The target, a winged helix DNA-binding domain-containing protein (possibly one domain of it), had this sequence: MPDPGLDPVIHTEARLRVVSALSALGRGDRISFPRLQQLLDMTAGNLSTHLRRLEEADYVTITKTHEGRTPATYVELSDTGRAALDRYTRALRALLGGQL

The starting binder was a nanobody, numbered here sequentially along its chain: QVQLVQSGGGLVQAGGSLRLSCAASVRIDDLYFWGWYRQAPGKQRELVADILWNGSAIYADSGKGRFTISRDNAKNTVYLQMNRLKPEDTAVYYCHALDLKNLEEVAWGQGTQVTVSS

Backbone model:
């Protein structure tokens, strides 16, 4: 039986790093894919894979635009993702505190 | 594995201040959260304060407004500044951290006694 308090989409090193970095942005703020890649020190393929998993869960919103003729990809934490991270963090601390 | 080494603590009169320190054996960027729990005699451990990887701080109500958690990235160290101490703050304080690379295991420091006399 899975632990209902530890969201498996979030409970990995890579995706926890991604959602935590995004959560530091203001509500409605977004970050470009290259800046997020640089911030997290991830390869483009690795970051793209994890963003797809997060997008499938509705935890991030990925917006593809053009800045003039240059394609641009922006990422932000959705309201659903923000709530999920909050639940994940509370659940993790409850397990640690309740097991002491 | 992450090792946490605590310093600070001791005996202080009510109204006084103490600063607790906790140095980590790994880069601070590799820790999701780190902070303090405390345990008074005959009581369960309770959260005191955490600082998250994104820089956010979380405080238990018992110390809110009196305690401040901070970090020094150059020293891989987090601090708990405790002001206006009360006898009910008397406890063993334990530093803890969660390593992003090992989410199955929390690291704990050795504990330090804080005693607040009236």
């Amino acid at each position: 039986m899975p632990d209902p308090g530890l969201d498996p989409v979030i409970h990995t090193e890579a995706r926890l790093r991604v959602v935590s970095a995004l959560s530091a942005l203001g509500r409605g703020d977004r970050i470009s894919f290259p800046r997020l890649q640089q911030l997290l020190d991830m390869t483009a393929g690795n970051l793209s894979t994890h963003l797809r998993r997060l997008e499938e869960a509705d935890y991030v919103t990925i917006t593809k635009t053009h800045e003039g003729r240059t394609p641009a990809t922006y990422v932000e934490l959705s309201d659903t993702g923000r709530a999920a991270l909050d639940r994940y963090t509370r659940a993790l601390r409850a397990l640690l505190g309740g097991q002491l | 594995q992450v090792q946490l080494v605590q310093s600070g603590g001791g005996l202080v009169q009510a109204g006084g201040s103490l600063r607790l320190s906790c140095a980590a054996s790994v880069r601070i960027d590799d820790l999701y959260f780190w902070g303090w729990y405390r345990q008074a005699p005959g009581k369960q451990r309770e959260l005191v304060a955490d600082i998250l990887w994104n820089g956010s701080a979380i405080y238990a109500d018992s110390g809110k407004g009196r305690f401040t958690i901070s970090r020094d990235n150059a020293k891989n160290t987090v601090y708990l500044q405790m002001n206006r101490l009360k006898p009910e703050d008397t406890a063993v304080y334990y530093c803890h951290a969660l390593d992003l690379k090992n989410l199955e295991e929390v690291a704990w420091g050795q504990g330090t006694q804080v005693t607040v006399s009236s």

The site on the target included a helical stretch bearing E13, L16, R17, S20, S23 and A24, and another bearing L85, Y88, T89, L92, R93 and L96. Loop residues H11, T12, Q99 and L100 flanked them. The nanobody approached with all three CDRs and part of its framework. Both chains had a leucine at position 100, so the two are distinguished below. All structures were computed, and each mutation was judged by comparing modelled interfaces, with nothing measured in the laboratory.

The mutant D29T/I58E was a poorer predicted binder than the starting design. D29, in CDR1, had made no consistent contact, while I58, in CDR2, had grazed the target's R93. A glutamate near that arginine might have been expected to form a salt bridge, but the mutant could not be placed on the target with confidence. Neither mutation could be blamed individually, and both were dropped.

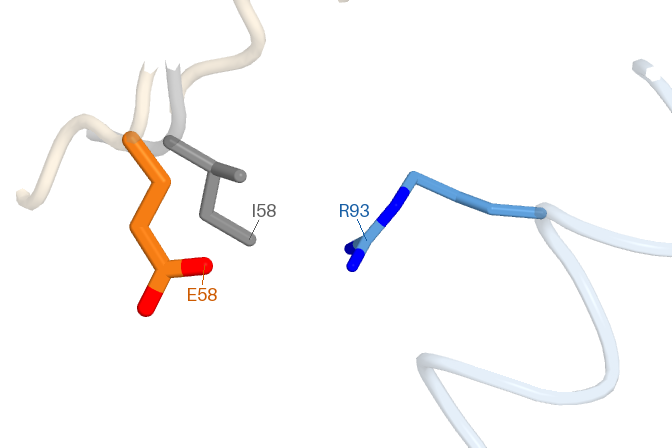
I58E near the target's R93, overlaid on the earlier design's pose, with the old side chain gray, the new one orange and target residues blue, as in all close-ups. Only one of the repeated predictions is pictured each time, with dashes for its possible hydrogen bonds; a bond that most other predictions lack is treated as absent in the text.

N54S left predicted binding essentially unchanged. The asparagine in CDR2 had brushed the target's A24, and the serine brushed S23 and A24. One small polar side chain apparently served as well as another here, and the starting design was retained.

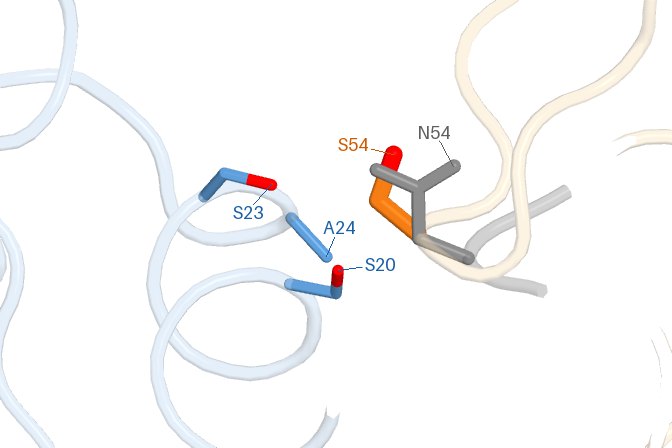
N54S beside target residues S20, S23 and A24.

Y32R gave a poorer predicted binder. The CDR1 tyrosine had rested against the target's L16 and formed a hydrogen bond with T89, using both its ring and its polar tip. With arginine, no reliable pose emerged. A flexible, charged side chain was probably a poor substitute for a ring lying on a leucine, and the tyrosine stayed.

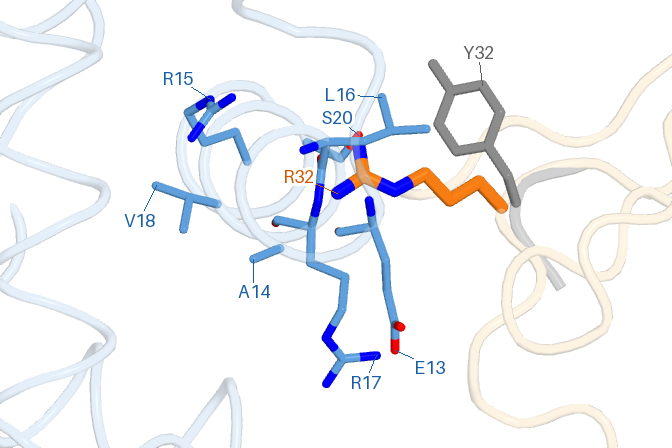
Y32R overlaid on the earlier pose, with target residues including L16, R17 and S20.

W53L produced a better predicted binder. The CDR2 tryptophan had lain against the target's S20, whereas leucine reached both S20 and L16. Elsewhere, the binder's N54 settled onto A24 and V106 onto Q99, although K101 stopped packing against E13 and L103 against L16. The smaller hydrophobic side chain may have fitted the helix surface more closely and let the nanobody shift a little. This mutant became the best design so far.

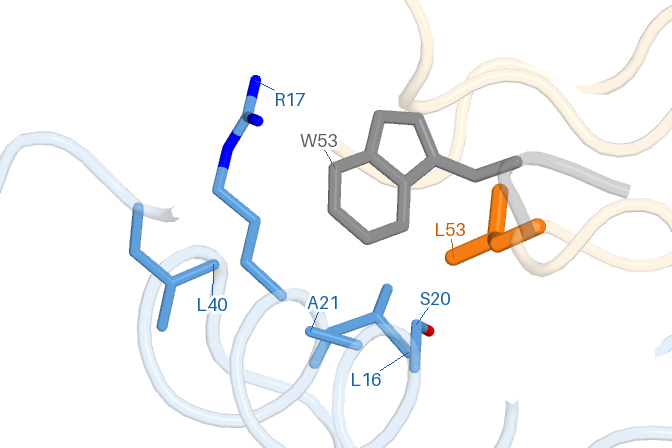
W53L among target residues L16, R17, S20, A21 and L40.

Compared with that design, F33Y/L100A was a much poorer predicted binder. F33, in CDR1, had packed against the target's T89, L92, R93 and L96, and the binder's L100, in CDR3, against L16. The mutant had no trustworthy pose. Adding a hydroxyl to a ring on a largely hydrophobic patch could have been costly, as could cutting a leucine down to alanine, but the pair did not separate these effects. Both were discarded.

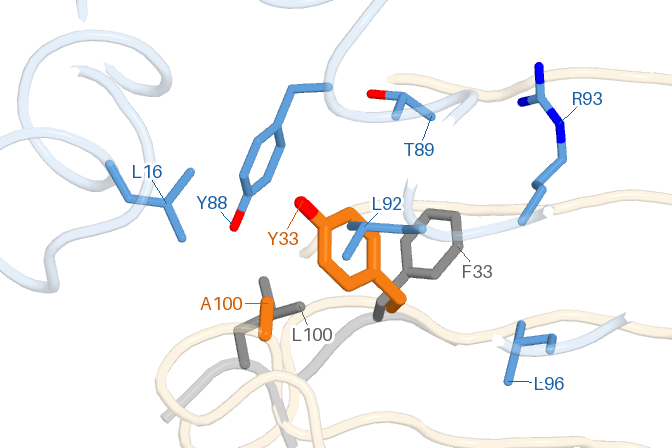
F33Y/L100A overlaid on the earlier pose, with target residues L16, Y88, T89, L92, R93 and L96.

With L53G, the nanobody became a far poorer predicted binder. Glycine removed the side chain that had covered the target's L16 and S20, and the modelled complex became uncertain. The earlier gain from replacing tryptophan therefore did not mean that smaller was always better. The position seemed to need enough bulk to meet the helix, and glycine may also have loosened the loop. Leucine was kept.

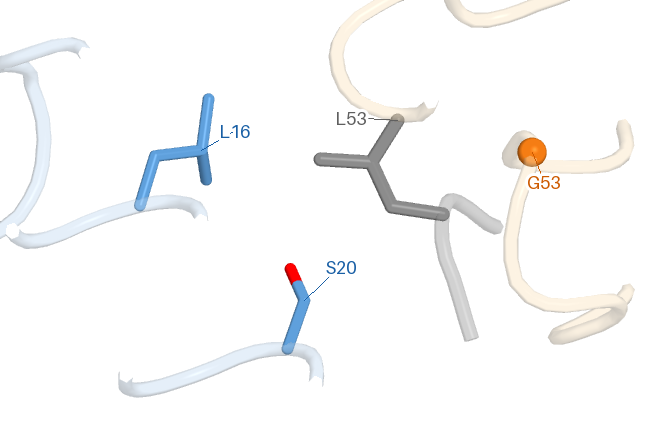
L53G overlaid on the earlier pose, beside the target's L16 and S20.

L100I also made a far poorer predicted binder. The binder's leucine had packed on the target's L16, and with isoleucine no dependable pose was found. The two side chains have the same size and similar hydrophobicity, but isoleucine branches next to the backbone. The result suggested that exact shape mattered, either for reaching the target or for holding the CDR3 conformation, and the mutation was rejected.

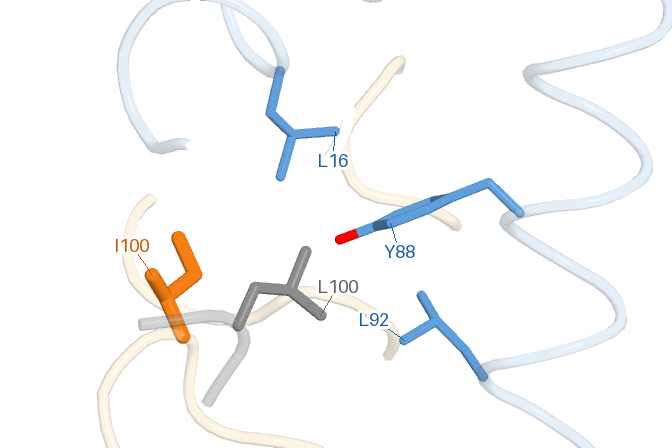
L100I in the binder, overlaid on the earlier pose near the target's L16, Y88 and L92.

The mutant L31R/V106Y was a much poorer predicted binder. L31, in CDR1, had no regular partner on the target, while V106, in CDR3, had nestled against L96 and Q99. The mutant could not be docked convincingly. Tyrosine may have been too large for the valine's place, although arginine could equally have disturbed CDR1. Neither was carried forward.

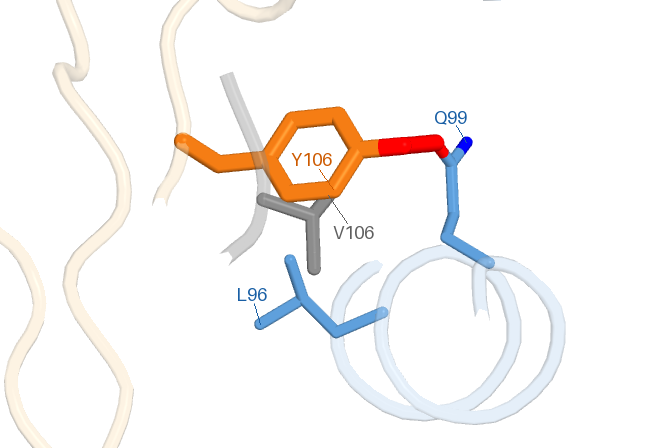
V106Y with the target's L96 and Q99.

D30R yielded a far better predicted binder. The CDR1 aspartate had formed a salt bridge with the target's R17, whereas the arginine made no lasting contact at all. Meanwhile the binder's K101 regained its packing against E13. These contacts did not readily explain so large a gain, though an indirect effect on loop shape or charge distribution was possible. Giving up a modelled salt bridge had evidently been compatible with improvement, and the W53L/D30R design became the best so far.

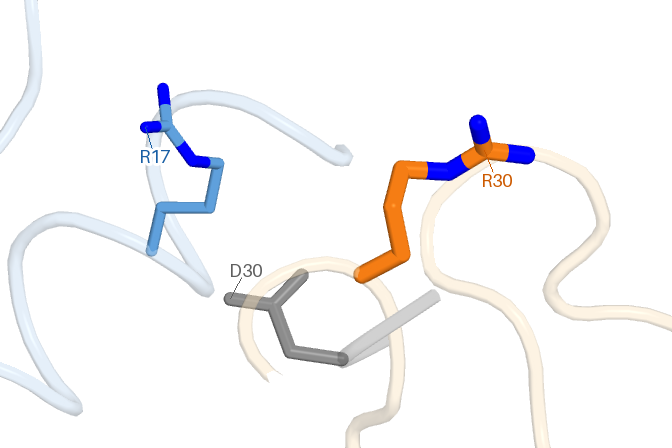
D30R and the target's R17.

Against this design, I58N was neither a better nor a poorer predicted binder. Isoleucine had only skimmed the target's R93. Asparagine packed against it, and the framework residue Y37 gained contact with L96. The added contacts brought no clear benefit, so the mutation was not adopted.

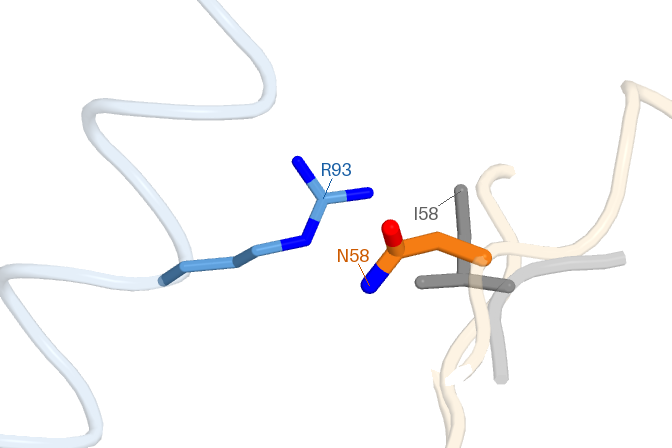
I58N next to the target's R93.

R30N resulted in a far poorer predicted binder. Neither arginine nor asparagine touched the target consistently, so contacts again offered no explanation. The result did suggest that the benefit of D30R came from something arginine supplied, perhaps its positive charge or its length, since a neutral replacement for the aspartate was not enough. R30 remained.

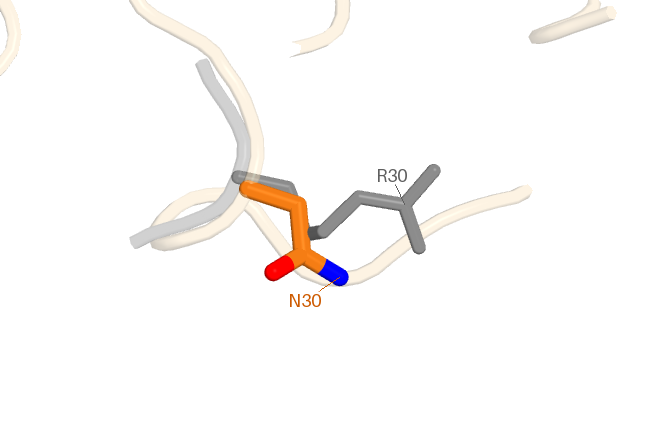
R30N, with no target residue close enough to be drawn.

D50Y/L100I was a much poorer predicted binder. D50, in CDR2, had formed a salt bridge with the target's R93, and the binder's L100 had packed on L16 and R17. The mutant's placement was unreliable. Because L100I had already been very damaging alone, this pair revealed little about tyrosine at position 50, and it was set aside.

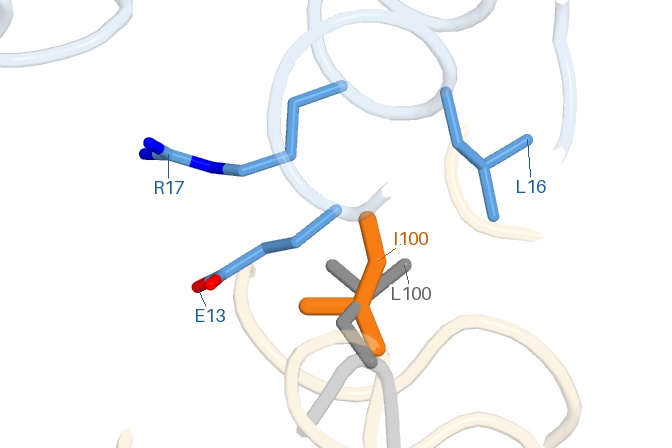
The binder's L100I with target residues E13, L16 and R17.

Combining L100D with E104M likewise gave a far poorer predicted binder. In CDR3, L100 had lain across the target's L16 and R17, while E104 had only lightly touched Q99. No credible pose remained. Aspartate could in principle pair with R17, but it would also put a charge against L16 in place of a hydrophobic side chain. That seemed the likelier cause, although E104M was not tested alone. Both were dropped.

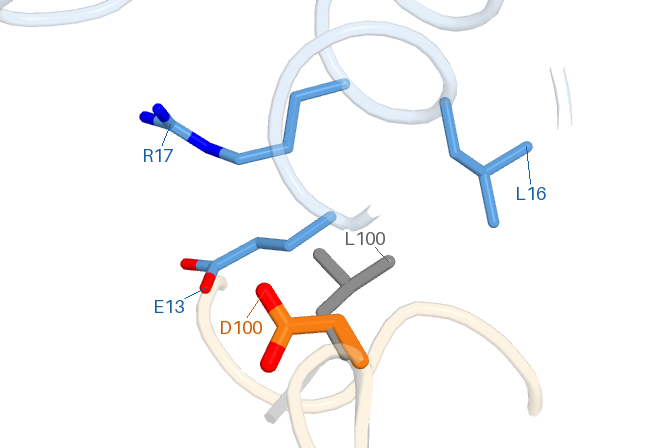
The binder's L100D overlaid on the earlier pose, near the target's E13, L16 and R17.

K101Y turned the nanobody into a much poorer predicted binder. This CDR3 lysine had both packed against the target's E13 and formed a salt bridge with it. Tyrosine could offer packing surface but no positive charge, and the mutant lacked a well-defined pose. The charge pair was probably important, and lysine was retained.

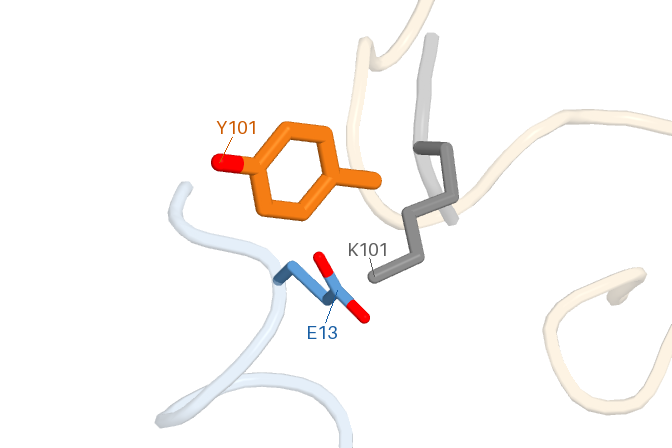
K101Y overlaid on the earlier pose, beside the target's E13.

The mutant L53N/N54T was a poorer predicted binder. In the best design so far, L53 had packed on the target's S20, while N54 had hydrogen-bonded to S23 and rested on A24. In the mutant, N53 hydrogen-bonded to S20 and T54 packed against the same serine, and the framework's W108 gained contact with Q99. The new hydrogen bond apparently did not make up for the lost leucine packing and the contacts with S23 and A24. The two effects could not be separated, and neither mutation was kept.

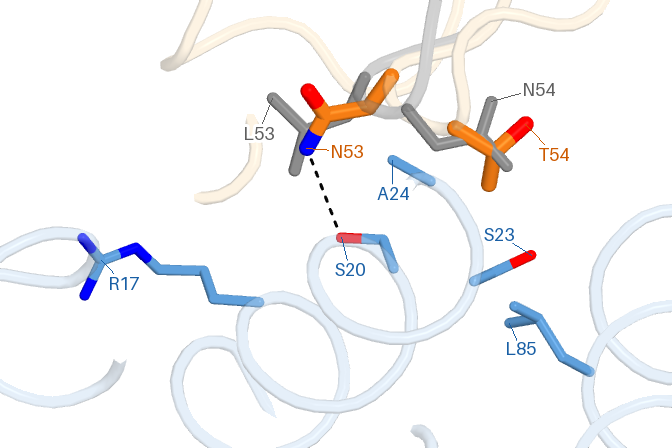
L53N/N54T with target residues R17, S20, S23, A24 and L85.

D50I gave a far poorer predicted binder. Isoleucine could not reproduce the aspartate's salt bridge with the target's R93, and the pose became doubtful. Made alone, this mutation supplied the evidence that D50Y/L100I could not: the acidic partner for R93 appeared to matter. D50 stayed.

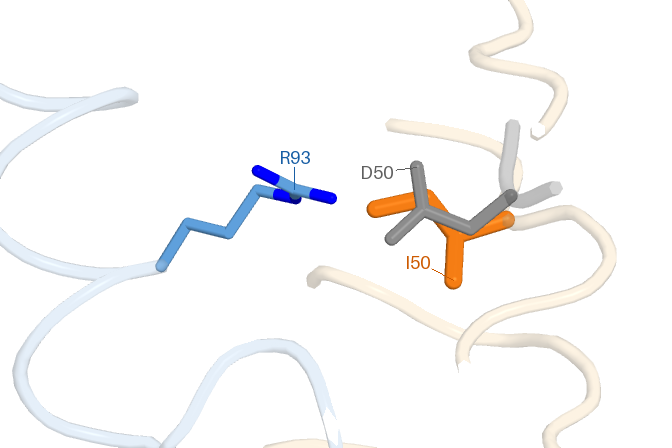
D50I facing the target's R93.

F33W/E105Q was a better predicted binder. In the model used for this comparison, F33 had packed only on the target's L92, whereas tryptophan spanned L92, R93 and L96. E105, in CDR3, had made no stable contact, and glutamine just reached L96 and Q99. The binder's Y32 lost contact with L92, and L103 with T12. The broader ring plausibly covered the hydrophobic patch more fully, but removing a negative charge might also have helped, so the credit belonged to the pair. Both mutations joined the best design so far.

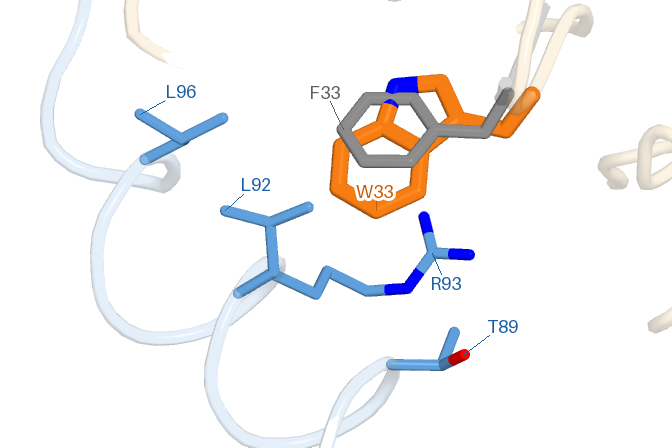
F33W against target residues T89, L92, R93 and L96.

Relative to that design, N54R was a much poorer predicted binder. Asparagine had hydrogen-bonded to the target's S23 and packed on A24, while arginine only grazed A21 and L39. The binder's Y32 lost both its hydrogen bond and its packing with T89, and L98 left L96, although L103 regained T12. A position that had accepted serine seemed unable to hold a long, charged side chain without unsettling other parts of the interface. N54 was kept.

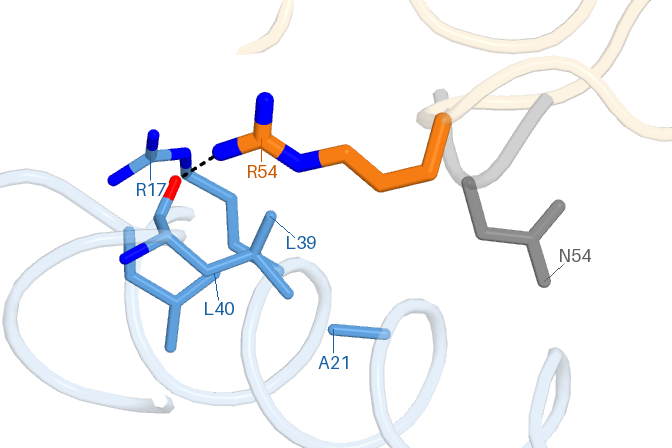
N54R near the target's R17, A21, L39 and L40, with the old binder overlaid on the new pose.

R30N/I58N was a far poorer predicted binder. Position 30 again made no persistent contact with either side chain, and N58 packed on the target's R93, which isoleucine had merely brushed. The binder's Y37 gained packing on L96 and G97 and a hydrogen bond to the R93 backbone. However, Y32 stopped packing on T89, L103 left L16, and E104 lost a backbone hydrogen bond to Q99. Since I58N alone had been neutral and R30N alone very damaging, losing the arginine was the probable cause. The pair was rejected.

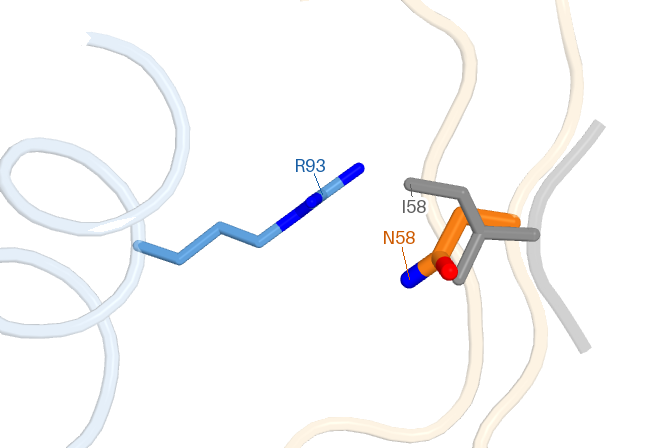
I58N beside the target's R93.

The best design overall carried D30R, F33W, W53L and E105Q. It was a far better predicted binder than the starting nanobody, and its interface was modelled with confidence. Its sequence was: QVQLVQSGGGLVQAGGSLRLSCAASVRIDRLYWWGWYRQAPGKQRELVADILLNGSAIYADSGKGRFTISRDNAKNTVYLQMNRLKPEDTAVYYCHALDLKNLEQVAWGQGTQVTVSS

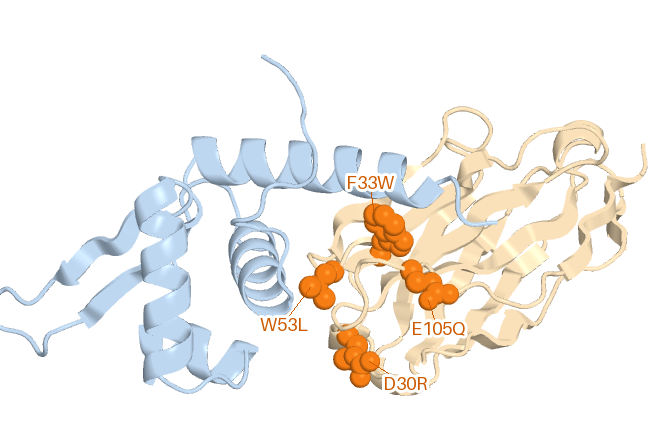
The final complex, with the target pale blue, the binder pale orange and the side chains that differ from the start shown as orange spheres.

For this target, the predictions favored hydrophobic side chains of well-matched shape over L16, L92 and L96. Around the target's L16, these were the binder's Y32, which also hydrogen-bonded to T89, and L100, for which even isoleucine was a poor substitute. L103 added packing on H11 and L16. The target's L92 and L96 were covered by W33, which had been gained together with Q105, along with L98 and, on L96, V106. Over the target's S20, position 53 did best with leucine, while S23 and A24 suited a small polar residue at position 54. At the target's C-terminal end, the binder's E104, V106 and W108 made hydrogen bonds with Q99 through backbone atoms, and R45 and W108 packed on the target's L100.

The predictions also favored two charge pairs, the binder's D50 with R93 and its K101 with E13, and an arginine at position 30 whose benefit no direct contact explained. The changes to avoid were removing those charges, putting arginine at position 32 or 54, stripping the side chain from position 53, and replacing the binder's L100.